# Antibody variants against a Streptomyces DUF6286 domain-containing protein

Target, the DUF6286 domain-containing protein: MEAGAGAGAGAGVAVRAGIDRTSAGLVLRDRAMEVPGVRSARVEVGRRRVRARALAHFRDLDEVRADLDAALHEGIRQLGLARRPALSVRVRRSAKSKG

Starting antibody Fv, numbered sequentially along each chain: VH: EVQLVESGGGLVQPGGSLRLSCAASGFTLSDYEMNWVRQAPGKGLEWVGEIQENDPIITTHYAESVKGRFTISRDDSKNSLYLQMNSLKTEDTAVYYCARDSYATSFTDDDPPEDAPWGQGTTVTVSS VL: DIVMTQTPLSLSVTPGQPASISCKSSQSFSGPSYLTHFNWVLQKPGQSPQRLIYELSNRASGVPDRFSGSGSGTDFTLKISRVEAEDVGVYYCMQDLDPTTFGQGTKLEIK

Folding the sequences together gives this model.
């Protein structure tokens, strides 16, 4: 279980250079979904970058983007991701087709 | 090899319709945000529209100049992107490019796909 | 829409000399996460556009290290430390924050 390289090898915490990036993505997605106005979100964690895409409804997109930026930066910090990845946030209006 | 190939351009009269295709190879098109960008003769680049999937929702967005006249769609079984252009105007004359966003499911890779390709373009001429 | 304004629109450079292209946005890119949406695209004569710089300052694959991008707020710069003949073409700044827009383009020629 613990590989001796340090605490948390294979436990989803950054040990030796990496965190379980799939698990980090799911945690950050849940943080994004807590932002008011976010209808759906996807967060992908790469080695150098975290990318978030969100669809928003009801709120001004610039406000949603700012809230997402703040929430995800805090989440990245709390996860202790190695290499402090750059964050990219893209928000689009949830298009409600007329019919 | 990642590749995009546009086709379907041609000469059409104002008010006519044309359907452009963009065949993708070397990647799964539905994993990426895809764009149409055009360039009128002697002019700069102009974004036309995008299609993206934020599972399960597929959304499209368009430049104001084409909204209501152009429709972006895709056919996952053919790994192809389409631009249906209706009510064409002379100002729609341009080379049309499809382009892949550099961000996609490859977010889980160590590096993003660096070669976000543009196709070679297909020429649309709207003239009476 | 975010308007991207490039200067100069045309640039003639002696080989070996530096070149600098400015792009100003109508909306501030406040903070690193917004800056990842700023890019440069190059269209060489007779070719399709190709990505040159992505996420503000990262060179795309195959782009020589004489190209560098920088900026913040509303002011962005592409620099070529030593222009070579192969660098001729039209350079566009581009943002994909919402929705995608391009600058007018800067044509680089060799003097």
């Amino acid at each position: 279980m613990e590989a001796g390289a340090g605490a948390g090898a294979g436990a989803g915490v950054a040990v030796r250079a990496g965190i379980d990036r799939t698990s980090a993505g799911l945690v950050l997605r849940d943080r994004a979904m807590e932002v008011p106005g976010v209808r759906s979100a996807r967060v992908e964690v790469g080695r150098r970058r975290v990318r978030a895409r969100a669809l928003a409804h009801f709120r001004d997109l610039d406000e949603v983007r700012a809230d997402l930026d703040a929430a995800l930066h805090e989440g990245i910090r709390q996860l202790g991701l190695a290499r402090r990845p750059a964050l990219s946030v893209r928000v689009r209006r949830s298009a409600k087709s007329k019919g | 090899e990642v590749q995009l190939v546009e086709s379907g351009g041609g000469l059409v009269q104002p008010g006519g319709s044309l359907r452009l295709s963009c065949a993708a190879s070397g990647f799964t098109l539905s994993d990426y945000e895809m764009n149409w960008v055009r360039q009128a003769p002697g002019k700069g680049l102009e974004w036309v529209g995008e299609i993206q999937e934020n599972d399960p929702i597929i959304t499209t967005h368009y430049a104001e100049s084409v909204k209501g006249r152009f429709t972006i769609s895709r056919d996952d079984s053919k790994n192809s992107l389409y631009l249906q252009m209706n009510s064409l105007k002379t100002e729609d004359t341009a080379v049309y490019y499809c382009a892949r966003d550099s961000y996609a499911t490859s977010f889980t890779d160590d590096d993003p796909p660096e070669d976000a390709p543009w196709g070679q373009g297909t020429t649309v001429t709207v003239s009476s | 829409d975010i308007v991207m304004t490039q200067t100069p629109l045309s640039l003639s450079v002696t080989p070996g000399q530096p070149a600098s292209i400015s792009c100003k946005s109508s909306q501030s890119f406040s903070g690193p996460s917004y800056l990842t949406h700023f890019n440069w695209v190059l269209q060489k004569p007779g070719q399709s556009p190709q990505r040159l710089i992505y996420e503000l300052s990262n060179r795309a694959s195959g782009v020589p290290d004489r190209f560098s991008g920088s900026g913040s707020g509303t002011d962005f710069t592409l620099k070529i430390s030593r222009v070579e003949a192969e660098d001729v073409g039209v350079y566009y700044c581009m943002q994909d924050l919402d929705p995608t827009t391009f600058g007018q383009g800067t044509k680089l020629e060799i003097k």

All structures and outcomes here are predictions from a structural model, plausible but untested by experiment.

## CDR-L1 and CDR-H3

Q: Would you expect light-chain H37→Y to loosen the starting design's hold on the target?

A: Yes, the predicted hold loosens greatly. H37 hydrogen-bonds to the backbone of target V89 and rests against target R90. With tyrosine, the model finds no reliable binding arrangement, perhaps because the larger ring cannot fit so close to the target strand. The starting design remains the reference, the best so far and the base for the next swap.

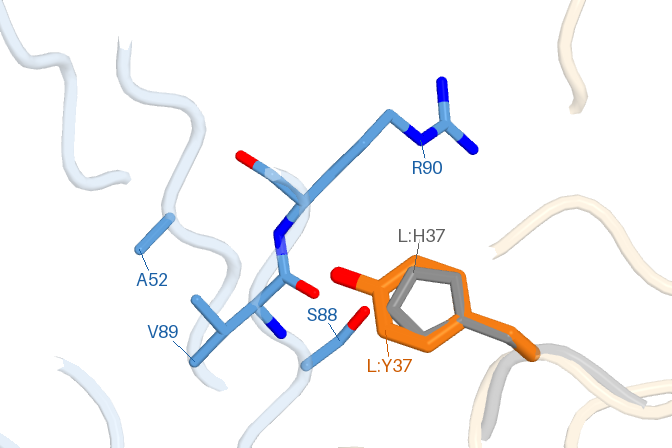
Light-chain H37→Y overlaid on the reference pose, with the old side chain gray, the new one orange, and target A52, S88, V89 and R90 blue. Only one of the repeated predictions is pictured each time, with dashes for its possible hydrogen bonds; the text follows the consensus of the predictions, so the two can differ.

Q: Could heavy-chain F107→Y / light-chain Y54→T weaken the interaction?

A: Yes, it is predicted to weaken it. F107 lies against target E44 and R51, while light-chain Y54 has no lasting target contact. The variant cannot be placed with confidence, so contacts cannot tell us which swap is responsible.

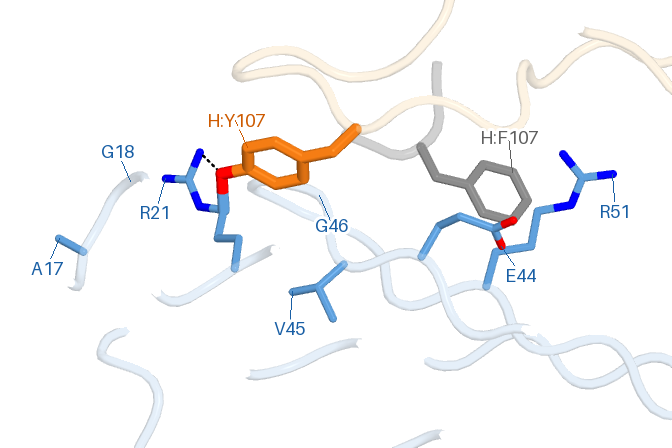
Heavy-chain F107→Y with target R21, E44, V45, G46 and R51.

Q: For binding, is heavy-chain D110→P an upgrade or a downgrade?

A: A predicted downgrade. D110 forms a salt bridge with target R47, whereas the proline variant has no convincing docked position. Proline removes the charge and restricts the loop's backbone, and either could matter.

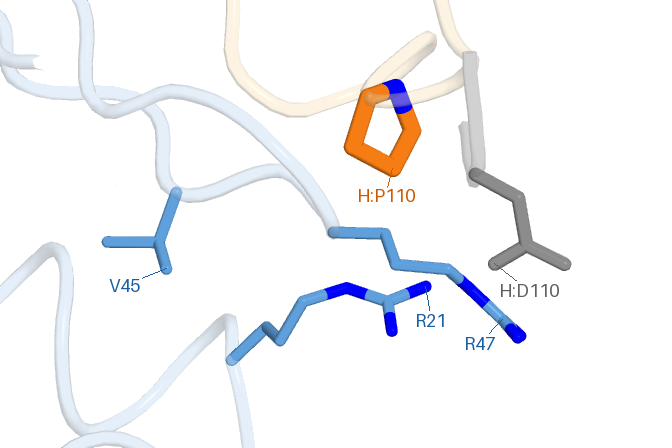
Heavy-chain D110→P overlaid on the reference pose, with target R21, V45 and R47.

## CDR-H2, CDR-H3 and CDR-L3

Q: How would you rate heavy-chain I57→E as a modification to binding?

A: Beneficial, the model predicts. Isoleucine touches target R39 and L55; glutamate keeps only the L55 contact. An acid may suit this arginine-rich surface, though no new salt bridge appears to explain the gain. This variant becomes the reference.

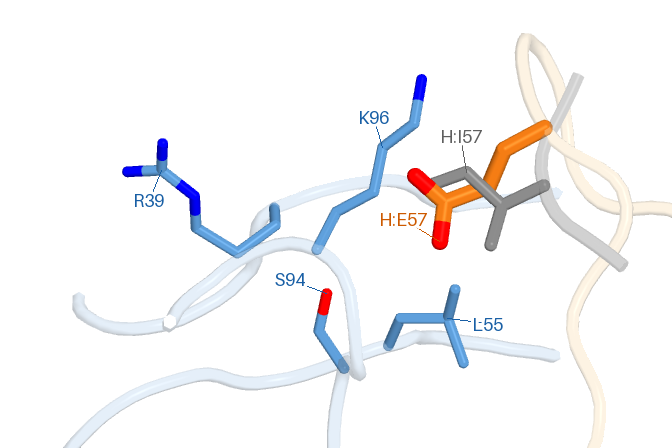
Heavy-chain I57→E with target R39, L55, S94 and K96.

Q: In which direction, if any, does heavy-chain S106→N move binding?

A: The prediction shows no clear change. Serine and asparagine both merely graze target R42 and E44. Elsewhere, heavy-chain Q52 gains a hydrogen bond to target R53, while heavy-chain F107 leaves target E44 and light-chain D96 loses a backbone hydrogen bond to target R90. The reference stands.

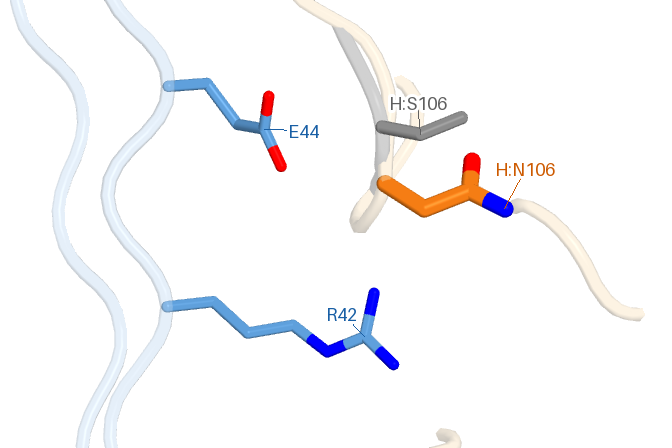
Heavy-chain S106→N with target R42 and E44.

Q: Would you expect heavy-chain S106→N / light-chain D98→S to loosen the hold?

A: No, the modelled hold tightens. N106 still only brushes the target. S98 gives up aspartate's salt bridge with target R65 but keeps the backbone hydrogen bond to target R92. Since S106→N alone is neutral, D98→S probably supplies the gain, though the contacts do not show why. Both swaps carry forward.

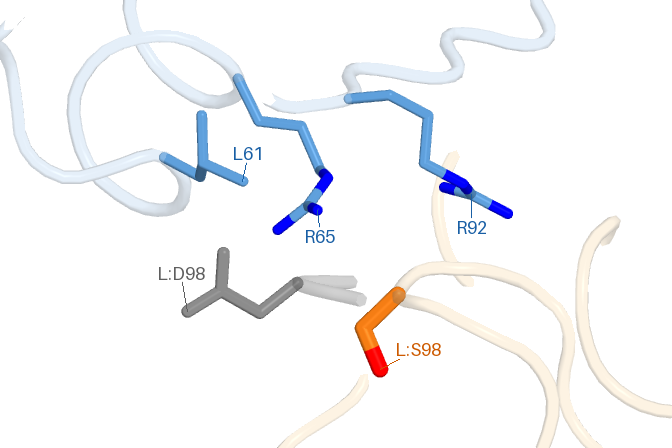
Light-chain D98→S with target L61, R65 and R92.

## The target's helix and neighboring strands

Q: Could light-chain Y34→V / Y54→D weaken the interaction?

A: Yes, the model expects a large loss. Y34 lies against target R65 and D69, while valine reaches only R65, and light-chain L97 loses its backbone hydrogen bond to that arginine. Neither residue at light-chain position 54 makes a lasting target contact. Reduced coverage of the helix may hurt, but the swaps are not separated. Neither is kept.

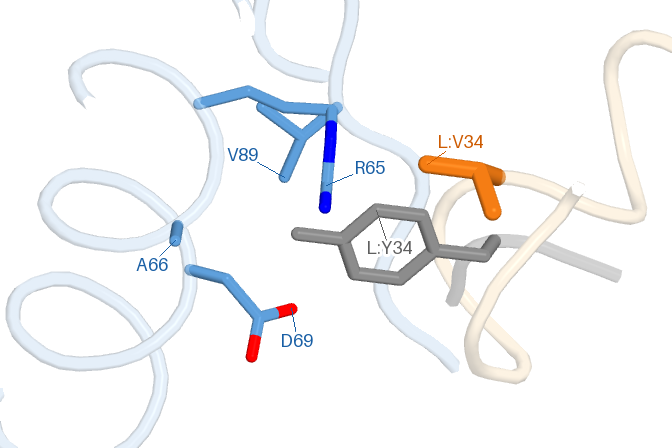
Light-chain Y34→V with target R65, A66, D69 and V89.

Q: Is heavy-chain Q52→E / T105→V an upgrade or a downgrade for binding?

A: A computed downgrade. The hydrogen bond from Q52 to target R53 becomes a salt bridge, and V105 settles against target R42 and R53, where threonine hardly reached the surface. Heavy-chain Y103, however, loses its hydrogen bond to target R49. The new contacts may not repay the cost of shielding charged groups from water.

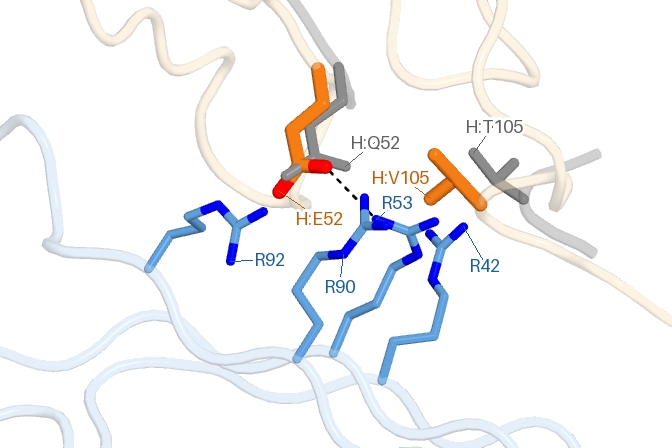
Heavy-chain Q52→E / T105→V with target R42, R53, R90 and R92.

Q: How would you rate heavy-chain Y103→F / light-chain N39→V for binding?

A: Neutral, by prediction. Y103 hydrogen-bonds to target R49 and leans on R49 and R51. In a shifted pose, phenylalanine instead lies across target R51, A52, R53, S88 and R90. Light-chain position 39 makes no stable target contact either way. Broader packing may offset the lost hydrogen bonding, and the reference stays.

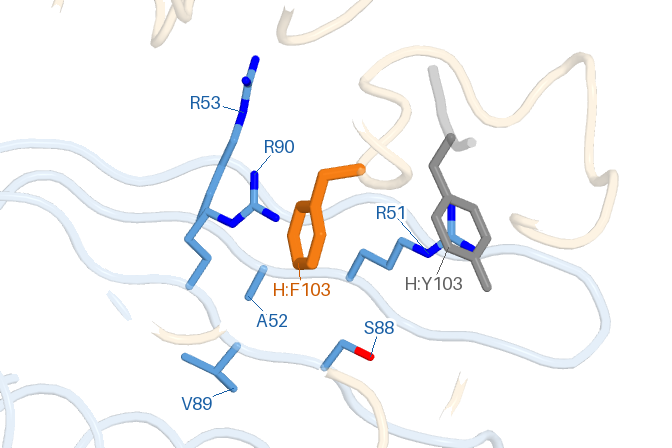
Heavy-chain Y103→F, with the old binder overlaid on the new pose, beside target R51, R53, S88 and R90.

Q: Which way, if any, does light-chain M94→Y / L97→Y move binding?

A: Downward: predicted binding deteriorates. Y97 keeps leucine's contacts with target R65 and adds a hydrogen bond to target D69. However, both it and light-chain S98 lose their backbone hydrogen bonds to target R92. Light-chain position 94 has no persistent target contact before or after. Added bulk at either site may displace CDR-L3.

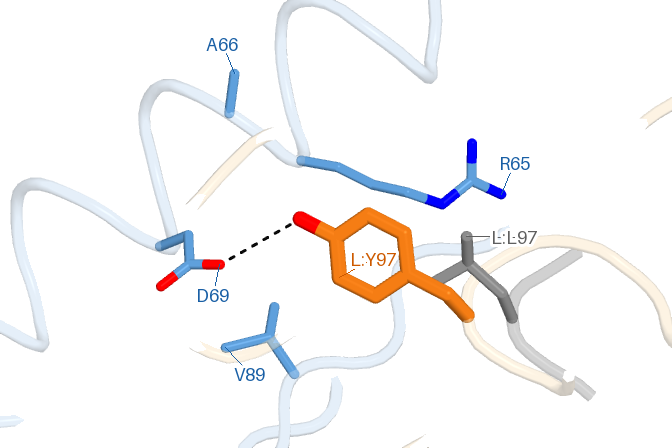
Light-chain L97→Y with target R65, A66, D69 and V89.

## The heavy-chain loops over the target's strands

Q: Would you expect heavy-chain N54→L / Y103→F to loosen the hold?

A: No, it tightens in the model. N54 touches only target L55, whereas leucine also covers S40, A41, R42, R53 and A54. The pose shifts, F103 again spreads from target R51 to R90, and heavy-chain E57 gains a hydrogen bond to target S94. The earlier variant containing Y103→F is neutral, which suggests a role for leucine, but neither swap is tested alone. Both enter the reference.

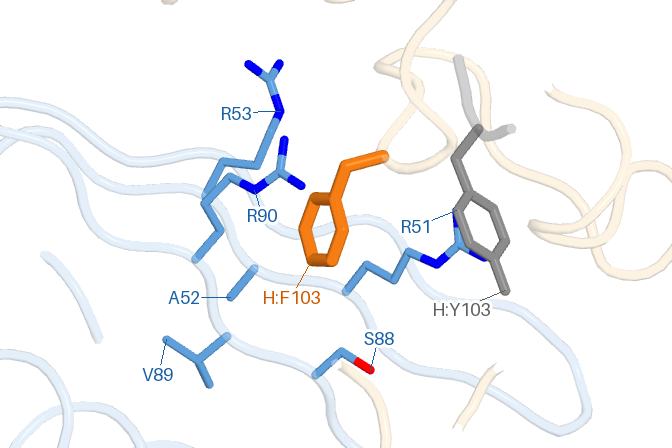
Heavy-chain Y103→F, with the old binder overlaid on the new pose, near target R51, A52, R53, S88 and R90.

Q: Could heavy-chain F107→W / light-chain S98→R weaken the interaction?

A: Unlikely; it is expected to stay similar. Tryptophan keeps target E44 and R51, trading R49 for V45 and G46. R98 exchanges the backbone hydrogen bond to target R92 for a salt bridge with target D62, but sits near the like charge of target R65. Gains and losses may cancel, and neither swap is kept.

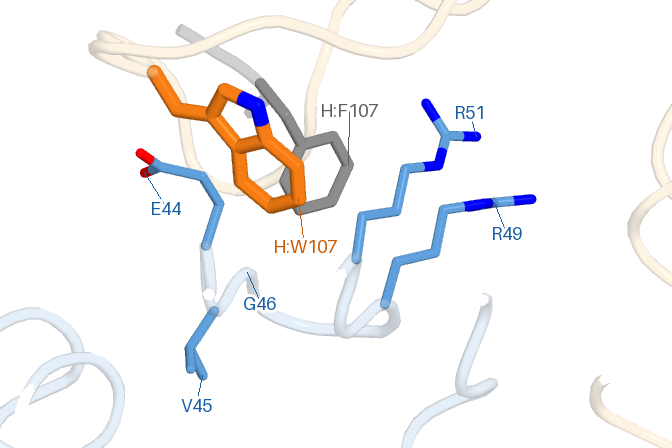
Heavy-chain F107→W with target E44, V45, G46, R49 and R51.

Q: For binding, is heavy-chain Q52→E / light-chain Y54→D an upgrade or a downgrade?

A: A downgrade, as modelled. E52 replaces the hydrogen bond to target R53 with salt bridges to R53 and R90, while heavy-chain D101 loses its own bridge to R90. The light-chain swap removes a glancing contact with target R49. Both variants containing Q52→E fare worse, hinting that this region has enough acids, though each includes another swap.

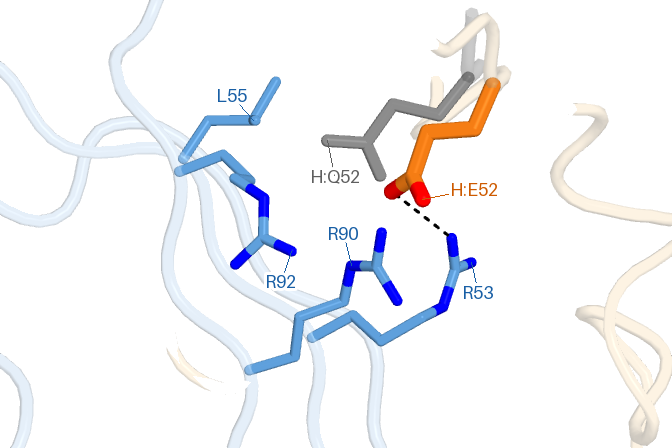
Heavy-chain Q52→E with target R53, L55, R90 and R92.

Q: How would you rate heavy-chain L54→N / F103→V for binding?

A: Very harmful, according to the prediction. Asparagine shrinks leucine's broad patch to target L55 alone. Valine retains target R51 but loses R53, S88 and R90, and light-chain E55 loses its salt bridge to R51. Together, these side chains probably offer too little nonpolar surface to cover the strands.

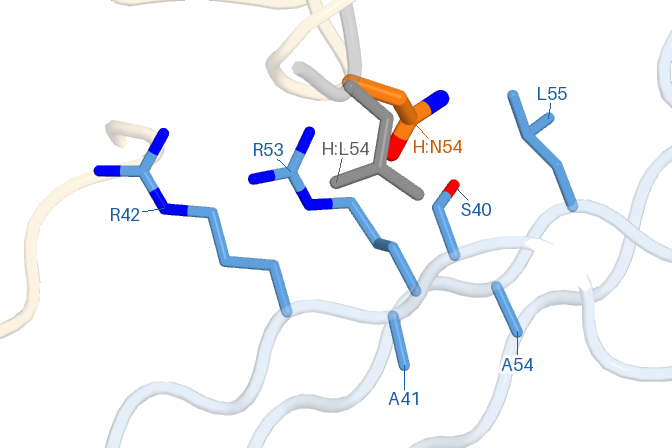
Heavy-chain L54→N with target S40, A41, R42, R53, A54 and L55.

Q: In which direction, if any, does heavy-chain E57→T / light-chain N58→Y move binding?

A: Sharply downward, in the model. Threonine still touches target L55 but lacks glutamate's hydrogen bonds to target S94 and the A95 backbone. Light-chain position 58 only skims target R49 either way. Losing glutamate's reach and charge is a plausible cause, though the light-chain swap may contribute.

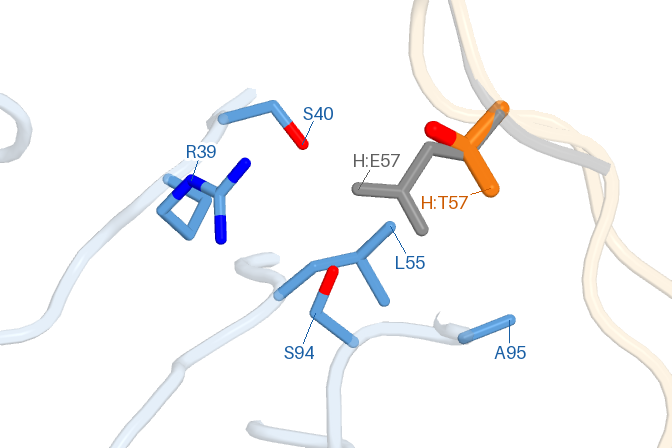
Heavy-chain E57→T with target R39, S40, L55, S94 and A95.

## The whole interface

The best design carries heavy-chain N54→L / I57→E / Y103→F / S106→N and light-chain D98→S, and is predicted to bind far better than the start.

Its sequence: VH: EVQLVESGGGLVQPGGSLRLSCAASGFTLSDYEMNWVRQAPGKGLEWVGEIQELDPEITTHYAESVKGRFTISRDDSKNSLYLQMNSLKTEDTAVYYCARDSFATNFTDDDPPEDAPWGQGTTVTVSS VL: DIVMTQTPLSLSVTPGQPASISCKSSQSFSGPSYLTHFNWVLQKPGQSPQRLIYELSNRASGVPDRFSGSGSGTDFTLKISRVEAEDVGVYYCMQDLSPTTFGQGTKLEIK

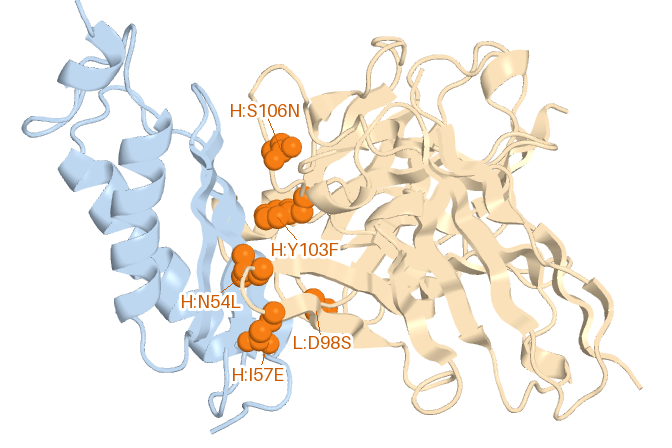
The final complex, with the target pale blue, the binder pale orange and side chains that differ from the start as orange spheres.

The predictions favor well-placed acids facing the target's arginines: heavy-chain E33, E50 and D101 and light-chain E55 and D96 together engage target R49, R51, R53, R90 and R92. Heavy-chain position 57 favors glutamate, which reaches target S94 and A95.

They also favor broad nonpolar contact with the strands, from heavy-chain L54 together with F103, and from phenylalanine or possibly tryptophan at 107. On the light chain, they favor H37 against the target backbone, serine over aspartate at 98, and probably Y34 and L97 beside the helix.

The predictions argue against tyrosine at light-chain 37 and proline at heavy-chain 110. Less certainly, because these swaps come paired, they disfavor an extra acid at heavy-chain 52, short side chains at heavy-chain 57 or 103, tyrosines at light-chain 94 and 97, and replacing light-chain Y54. A new salt bridge does not guarantee better predicted binding, so weigh it against the contacts it displaces.